The target is a transcription regulator from Haloarculaceae, possibly a single domain of it.

Target sequence: MSADVNFDDVSIVKSSKYREAVVRELAEGPATPSEIAEAVHEEIAHISRALNEMREDDLVELLVSEDRKKGRIYGLTDGGEKVQSYLSDR

Starting nanobody, numbered sequentially along the chain: EVQLVESGGGLVQPGGSLRLSCAASGFDFDDYAMSWVRQAPGKGLEWVATISAYNGRTYYVDSVKGRFTISRDNAKKSLYLQMNSLRAEDTAVYYCARNAGLRAKGIDPDSLGHRGQGTLVTVSS

All structures and binding outcomes here are computed predictions, and none has been checked by experiment.

## Variant 1: N55Y+N99F

N55Y+N99F appears to impair predicted binding severely relative to the starting nanobody, our first template. There, N55 in CDR2 hydrogen-bonds to target E61, while N99 in CDR3 only grazes the target. Two aromatic rings may cost that bond or crowd the interface, but the variant has no reliable pose to confirm either.

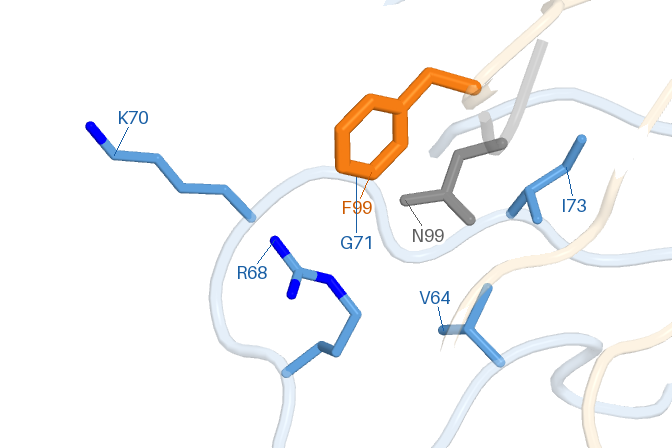
N99F near target V64, R68, K70, G71 and I73, with the old side chain gray, the new one orange and target residues blue. Here and below, any dashes link polar atoms that lie close in one sampled model; the text follows the consensus of the predictions, so the two can differ.

## Variant 2: Y32R+Y59G

Built from the same template, Y32R+Y59G is predicted to be a far weaker binder. Y32 in CDR1 normally rests against target R68, and Y59 in CDR2 covers target P30, L63 and G75 while hydrogen-bonding to target E61 and the L76 backbone. The variant cannot be placed reliably, plausibly because both rings are gone.

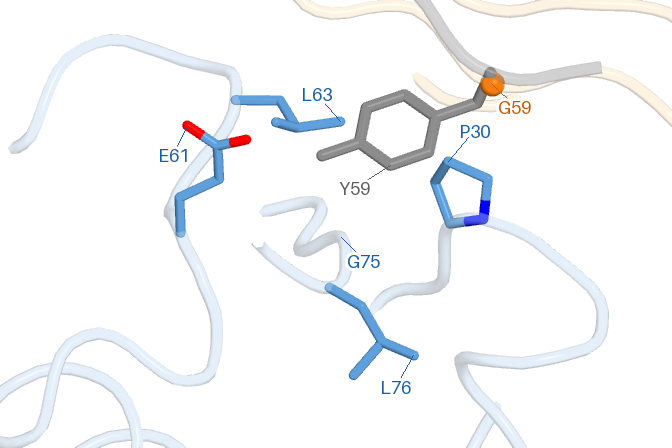
Y59G, overlaid on the template's pose, with target P30, E61, L63, G75 and L76.

## Variant 3: A53Y

With A53Y, predicted target engagement improves. This CDR2 position keeps its backbone hydrogen bond to target L63, and the new ring lies along target L63, V64 and S65. Binder D31 gains contact with target S65, while binder Y54 loses target V64. Extra packing around an existing backbone bond probably explains the gain, and this variant becomes the template.

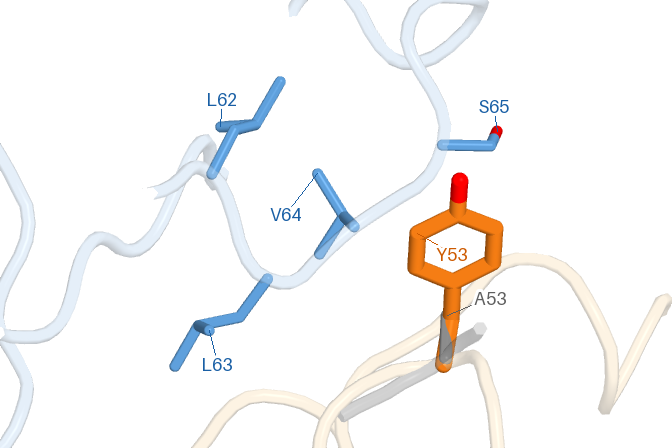
A53Y with target L62, L63, V64 and S65.

## Variant 4: L102F+G106P

Modeled next is L102F+G106P, which appears to impair binding greatly. In the template's CDR3, L102 touches target E28 and G29 and shares a backbone hydrogen bond with target P30, while G106 makes no stable contact. No dependable pose emerges, and the old contacts do not explain the loss.

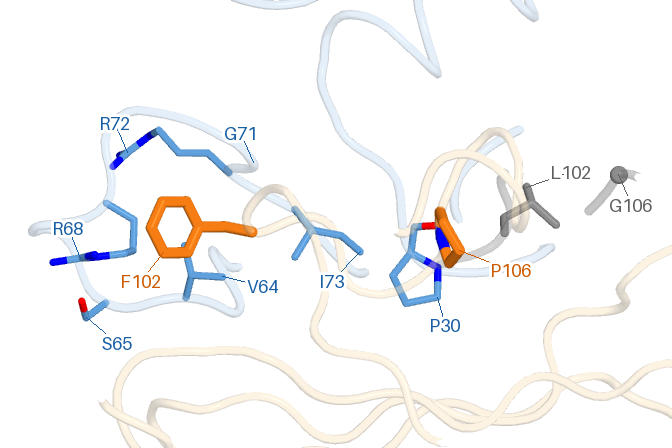
L102F+G106P, overlaid on the template's pose, with target P30, V64, S65, R68, G71, R72 and I73.

## Variant 5: S52L+Y59N

S52L+Y59N is expected to bind much more weakly than the template. Both original CDR2 residues touch target L63. Leucine may be too bulky there, and asparagine cannot reproduce tyrosine's broad face, but without a trustworthy pose neither can be singled out.

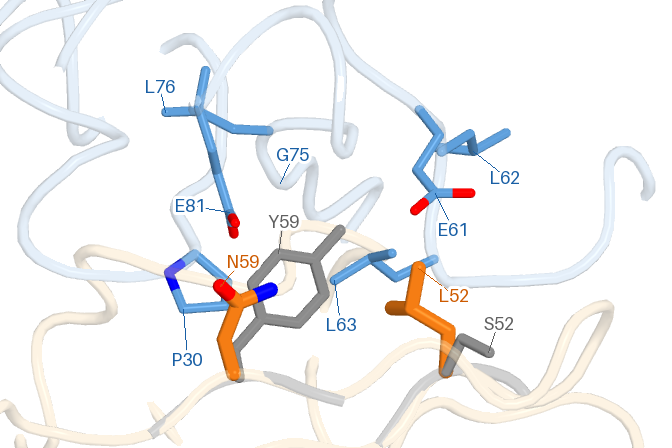
S52L+Y59N, overlaid on the template's pose, with target P30, E61, L62, L63, G75, L76 and E81.

## Variant 6: A33S+S52K

With A33S+S52K, the predicted interaction suffers badly. A33 in CDR1 and S52 both fit small side chains against target L63. The new contacts are uncertain, but added polarity and a long, charged chain probably suit this hydrophobic spot poorly.

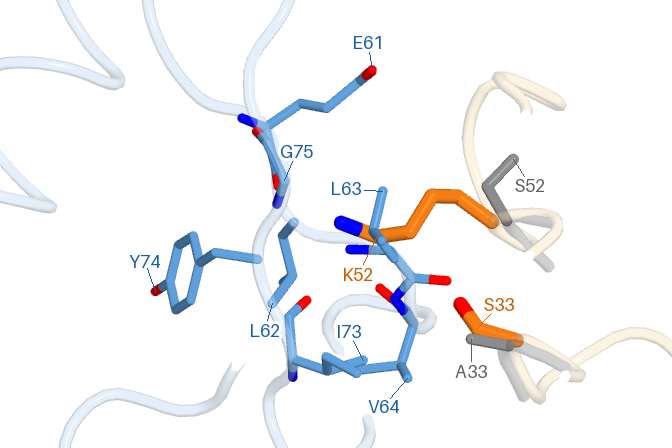
A33S+S52K, overlaid on the template's pose, with target E61 to V64 and I73 to G75.

## Variant 7: L102E

L102E appears to weaken predicted binding sharply, leaving no credible pose. Leucine lies against target E28 and G29, so glutamate would trade nonpolar packing for likely repulsion between two acids.

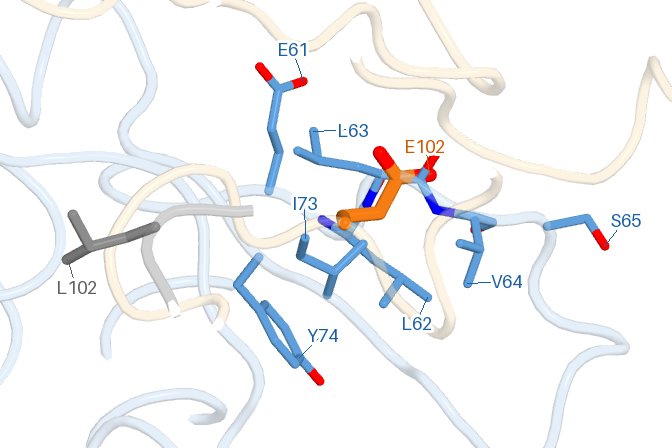
L102E, overlaid on the template's pose, with target E61 to S65, I73 and Y74.

## Variant 8: Y54H+L102F

Built on the A53Y template, Y54H+L102F is the stronger binder in the prediction and becomes the template. Binder position 54 has no stable contact before or after. F102 preserves leucine's contacts with target E28 and G29 and the backbone bond to target P30. A flat ring may cover this surface better, but the unchanged contacts cannot tell us which substitution helps.

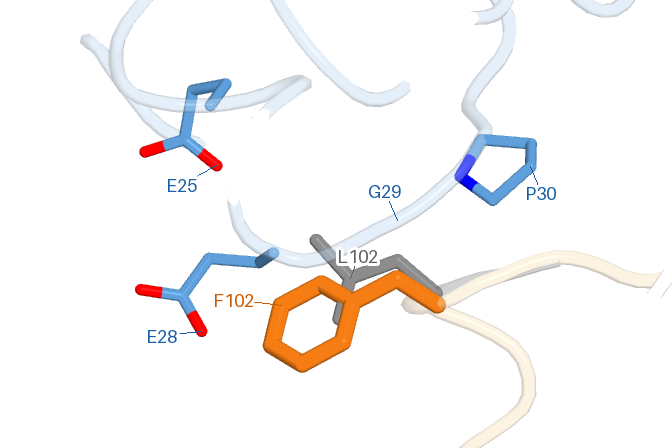
L102F with target E25, E28, G29 and P30.

## Variant 9: D31L+R57Y

For D31L+R57Y, computed engagement is greatly reduced. D31 in CDR1 forms a salt bridge with target R68, and R57 in CDR2 forms others with target E61 and D78. Neither replacement is charged, which may contribute, although no reliable pose shows which change matters.

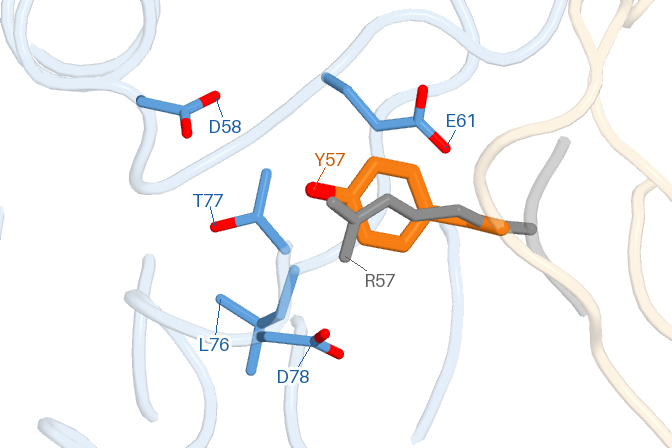
R57Y with target D58, E61, L76, T77 and D78.

## Variant 10: R57T+G106P

Here the model carries R57T+G106P, which appears to enhance binding. T57 exchanges arginine's salt bridges and its contact with target T77 for a hydrogen bond to target E61, so those bridges seem dispensable. P106 makes no stable contact but may stiffen CDR3, where F102 now also reaches target E25 and A31. Binder Y59 loses its bond to target E61, and binder R103 its contact with target E35.

Both substitutions enter the template, with their separate effects unknown. It now includes L102F+G106P, the pair that fared poorly earlier, which suggests that the surrounding sequence matters.

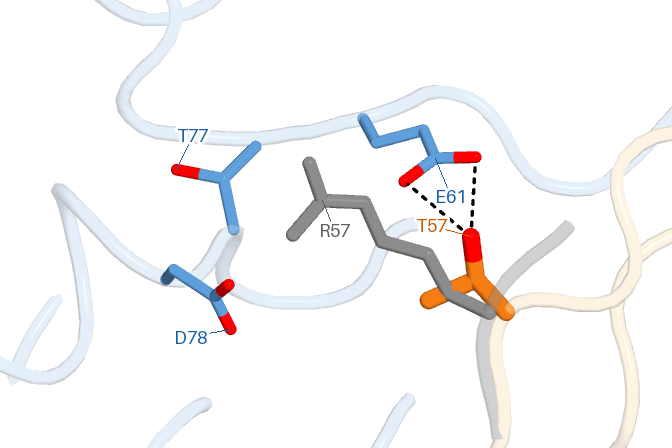
R57T with target E61, T77 and D78.

## Variant 11: D110E

D110E is expected to bind far more weakly than the template. D110 in CDR3 only brushes target K70, and E110 has no stable contact. Yet the pose shifts: binder N99 loses a hydrogen bond to the target G71 backbone, and binder F102 leaves target E25 and A31. Even one extra methylene may therefore act indirectly.

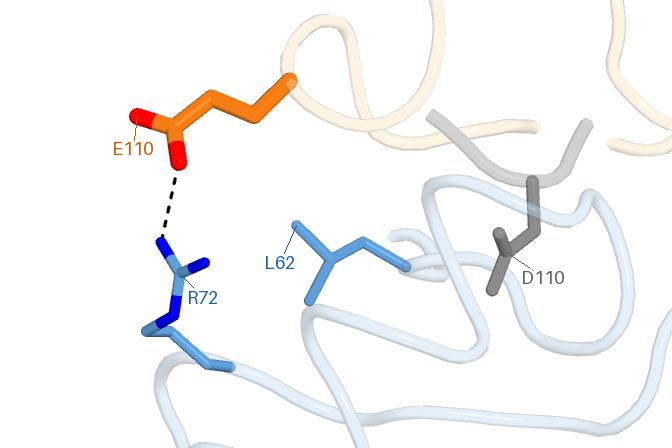
D110E, with the template overlaid on the new pose, near target L62 and R72.

## Variant 12: Y53F+Y59H

The modeled interaction with the Y53F+Y59H variant suffers heavily. F53 retains tyrosine's contacts. H59 keeps its packing but hydrogen-bonds to target E61 instead of the target L76 backbone, while binder N55 and T57 both lose their bonds to that glutamate. This rearranged polar network is a plausible cause, though Y53F may contribute.

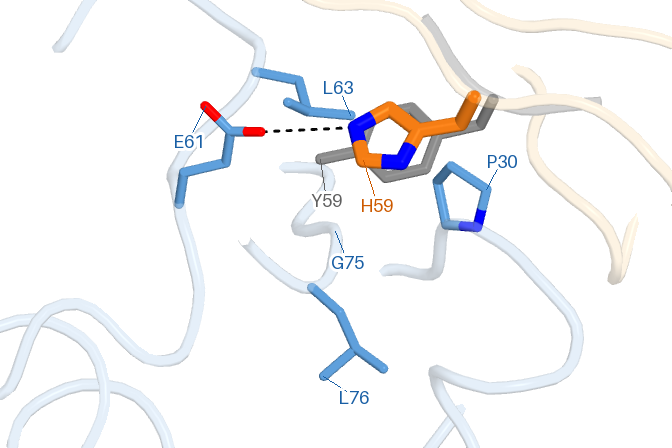
Y59H with target P30, E61, L63, G75 and L76.

## Variant 13: D31Y+N55K

D31Y+N55K appears to impair predicted binding severely, and no dependable pose results. It removes the acid that pairs with target R68 and the amide that bonds to target E61. Both binder positions also changed in earlier unfavorable pairs, which suggests, without proving, that these polar contacts matter.

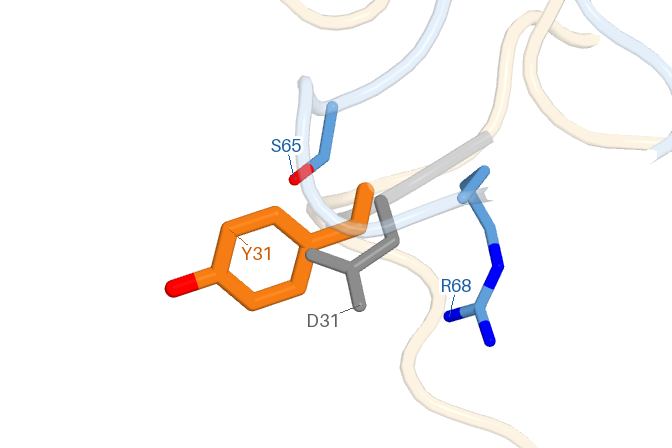
D31Y, overlaid on the template's pose, with target S65 and R68.

## Variant 14: N99Y

Compared with the template, N99Y is predicted to be the weaker binder. Tyrosine leans on target G71, whose backbone accepted or donated a hydrogen bond with asparagine, and binder N55 loses its bond to target E61. The packing apparently does not repay the lost bonds.

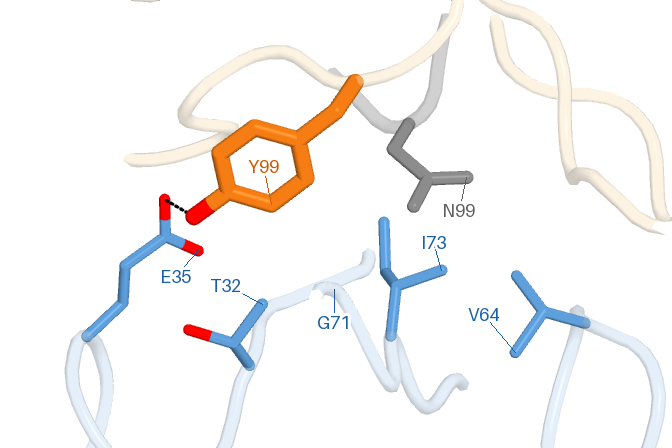
N99Y with target T32, E35, V64, G71 and I73.

## Variant 15: A33L+R103Y

With A33L+R103Y, computed engagement falls far below the template's. A33 sits against target L63, and R103 in CDR3 forms a salt bridge with target E25. Crowding at the first site or lost charge at the second could be responsible, but the variant's pose is too uncertain to say.

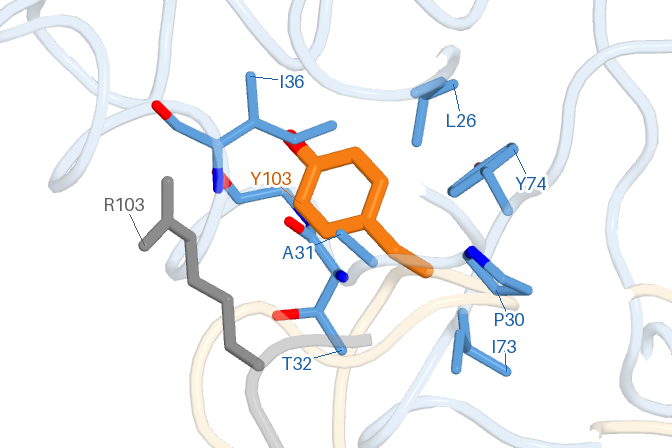
R103Y, overlaid on the template's pose, with target L26, P30 to P33, I36, I73 and Y74.

## Variant 16: G101L

When G101L is modeled, it appears to impair binding greatly. G101 in CDR3 skims target P30 and I73, and leucine finds no stable contact. Binder Y59 and R103 gain contacts, but binder D31, N55 and F102 lose their respective salt bridge, hydrogen bond and packing with target R68, E61 and E25. The loop may need glycine's small size or flexibility.

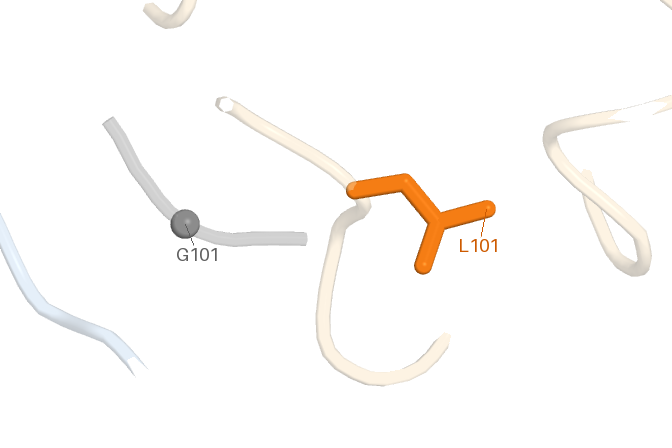
G101L, with the template overlaid on the new pose and no target residue close enough to draw.

## Variant 17: G101M

G101M is expected to show much weaker binding than the template. Methionine also finds no steady partner. Binder Y59 and R103 gain hydrogen bonds, but the salt bridge from binder D31 and the hydrogen bonds from binder N55 and N99 disappear. A flexible, unbranched chain thus seems no remedy, pointing again to a need for glycine.

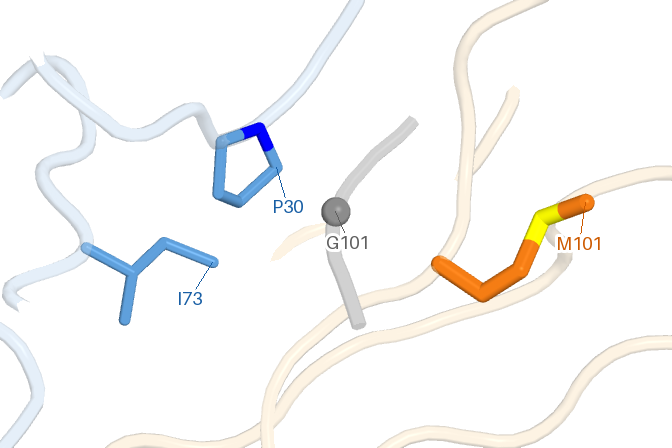
G101M with target P30 and I73.

## What the predictions favor

The best design is variant 10, carrying A53Y+Y54H+R57T+L102F+G106P. Its interface is modeled with confidence, and it is predicted to bind far better than the starting nanobody.

Final sequence: EVQLVESGGGLVQPGGSLRLSCAASGFDFDDYAMSWVRQAPGKGLEWVATISYHNGTTYYVDSVKGRFTISRDNAKKSLYLQMNSLRAEDTAVYYCARNAGFRAKPIDPDSLGHRGQGTLVTVSS

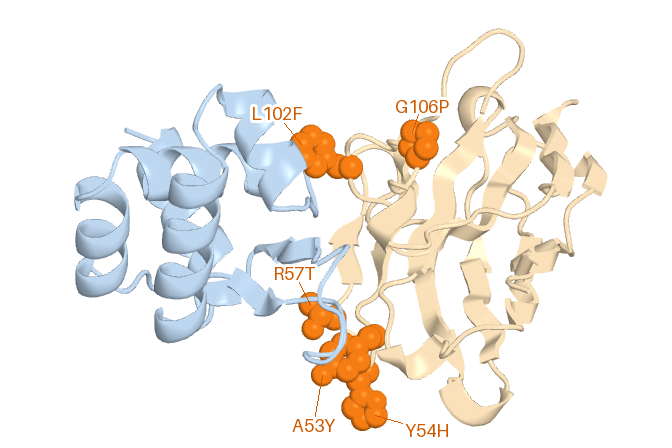
The final complex, with the target pale blue, the binder pale orange and side chains that differ from the start as orange spheres.

The predictions favor aromatic side chains over the target's loops. Binder Y53 follows target L63 to S65, and binder F102 covers target E25, E28, G29 and A31, each anchored by a backbone hydrogen bond. Binder Y59 spans target P30, L63 and G75 and bonds to the target L76 backbone. Binder W47 and T50 also meet target P30, while small residues at binder positions 33 and 52 accommodate target L63.

Around this packing, the models favor matched polar groups: an acid at binder 31 for target R68, a base at binder 103 for target E25, short hydrogen-bonding chains at binder 55 and 57 for target E61, and asparagine at binder 99 for the target G71 backbone.

Single substitutions in the binder argue against an acid at 102, bulk at 101, tyrosine at 99 and a longer acid at 110. The case against enlarging 33 or 52, or replacing D31, N55, Y59 or R103, is less certain because it rests on paired substitutions.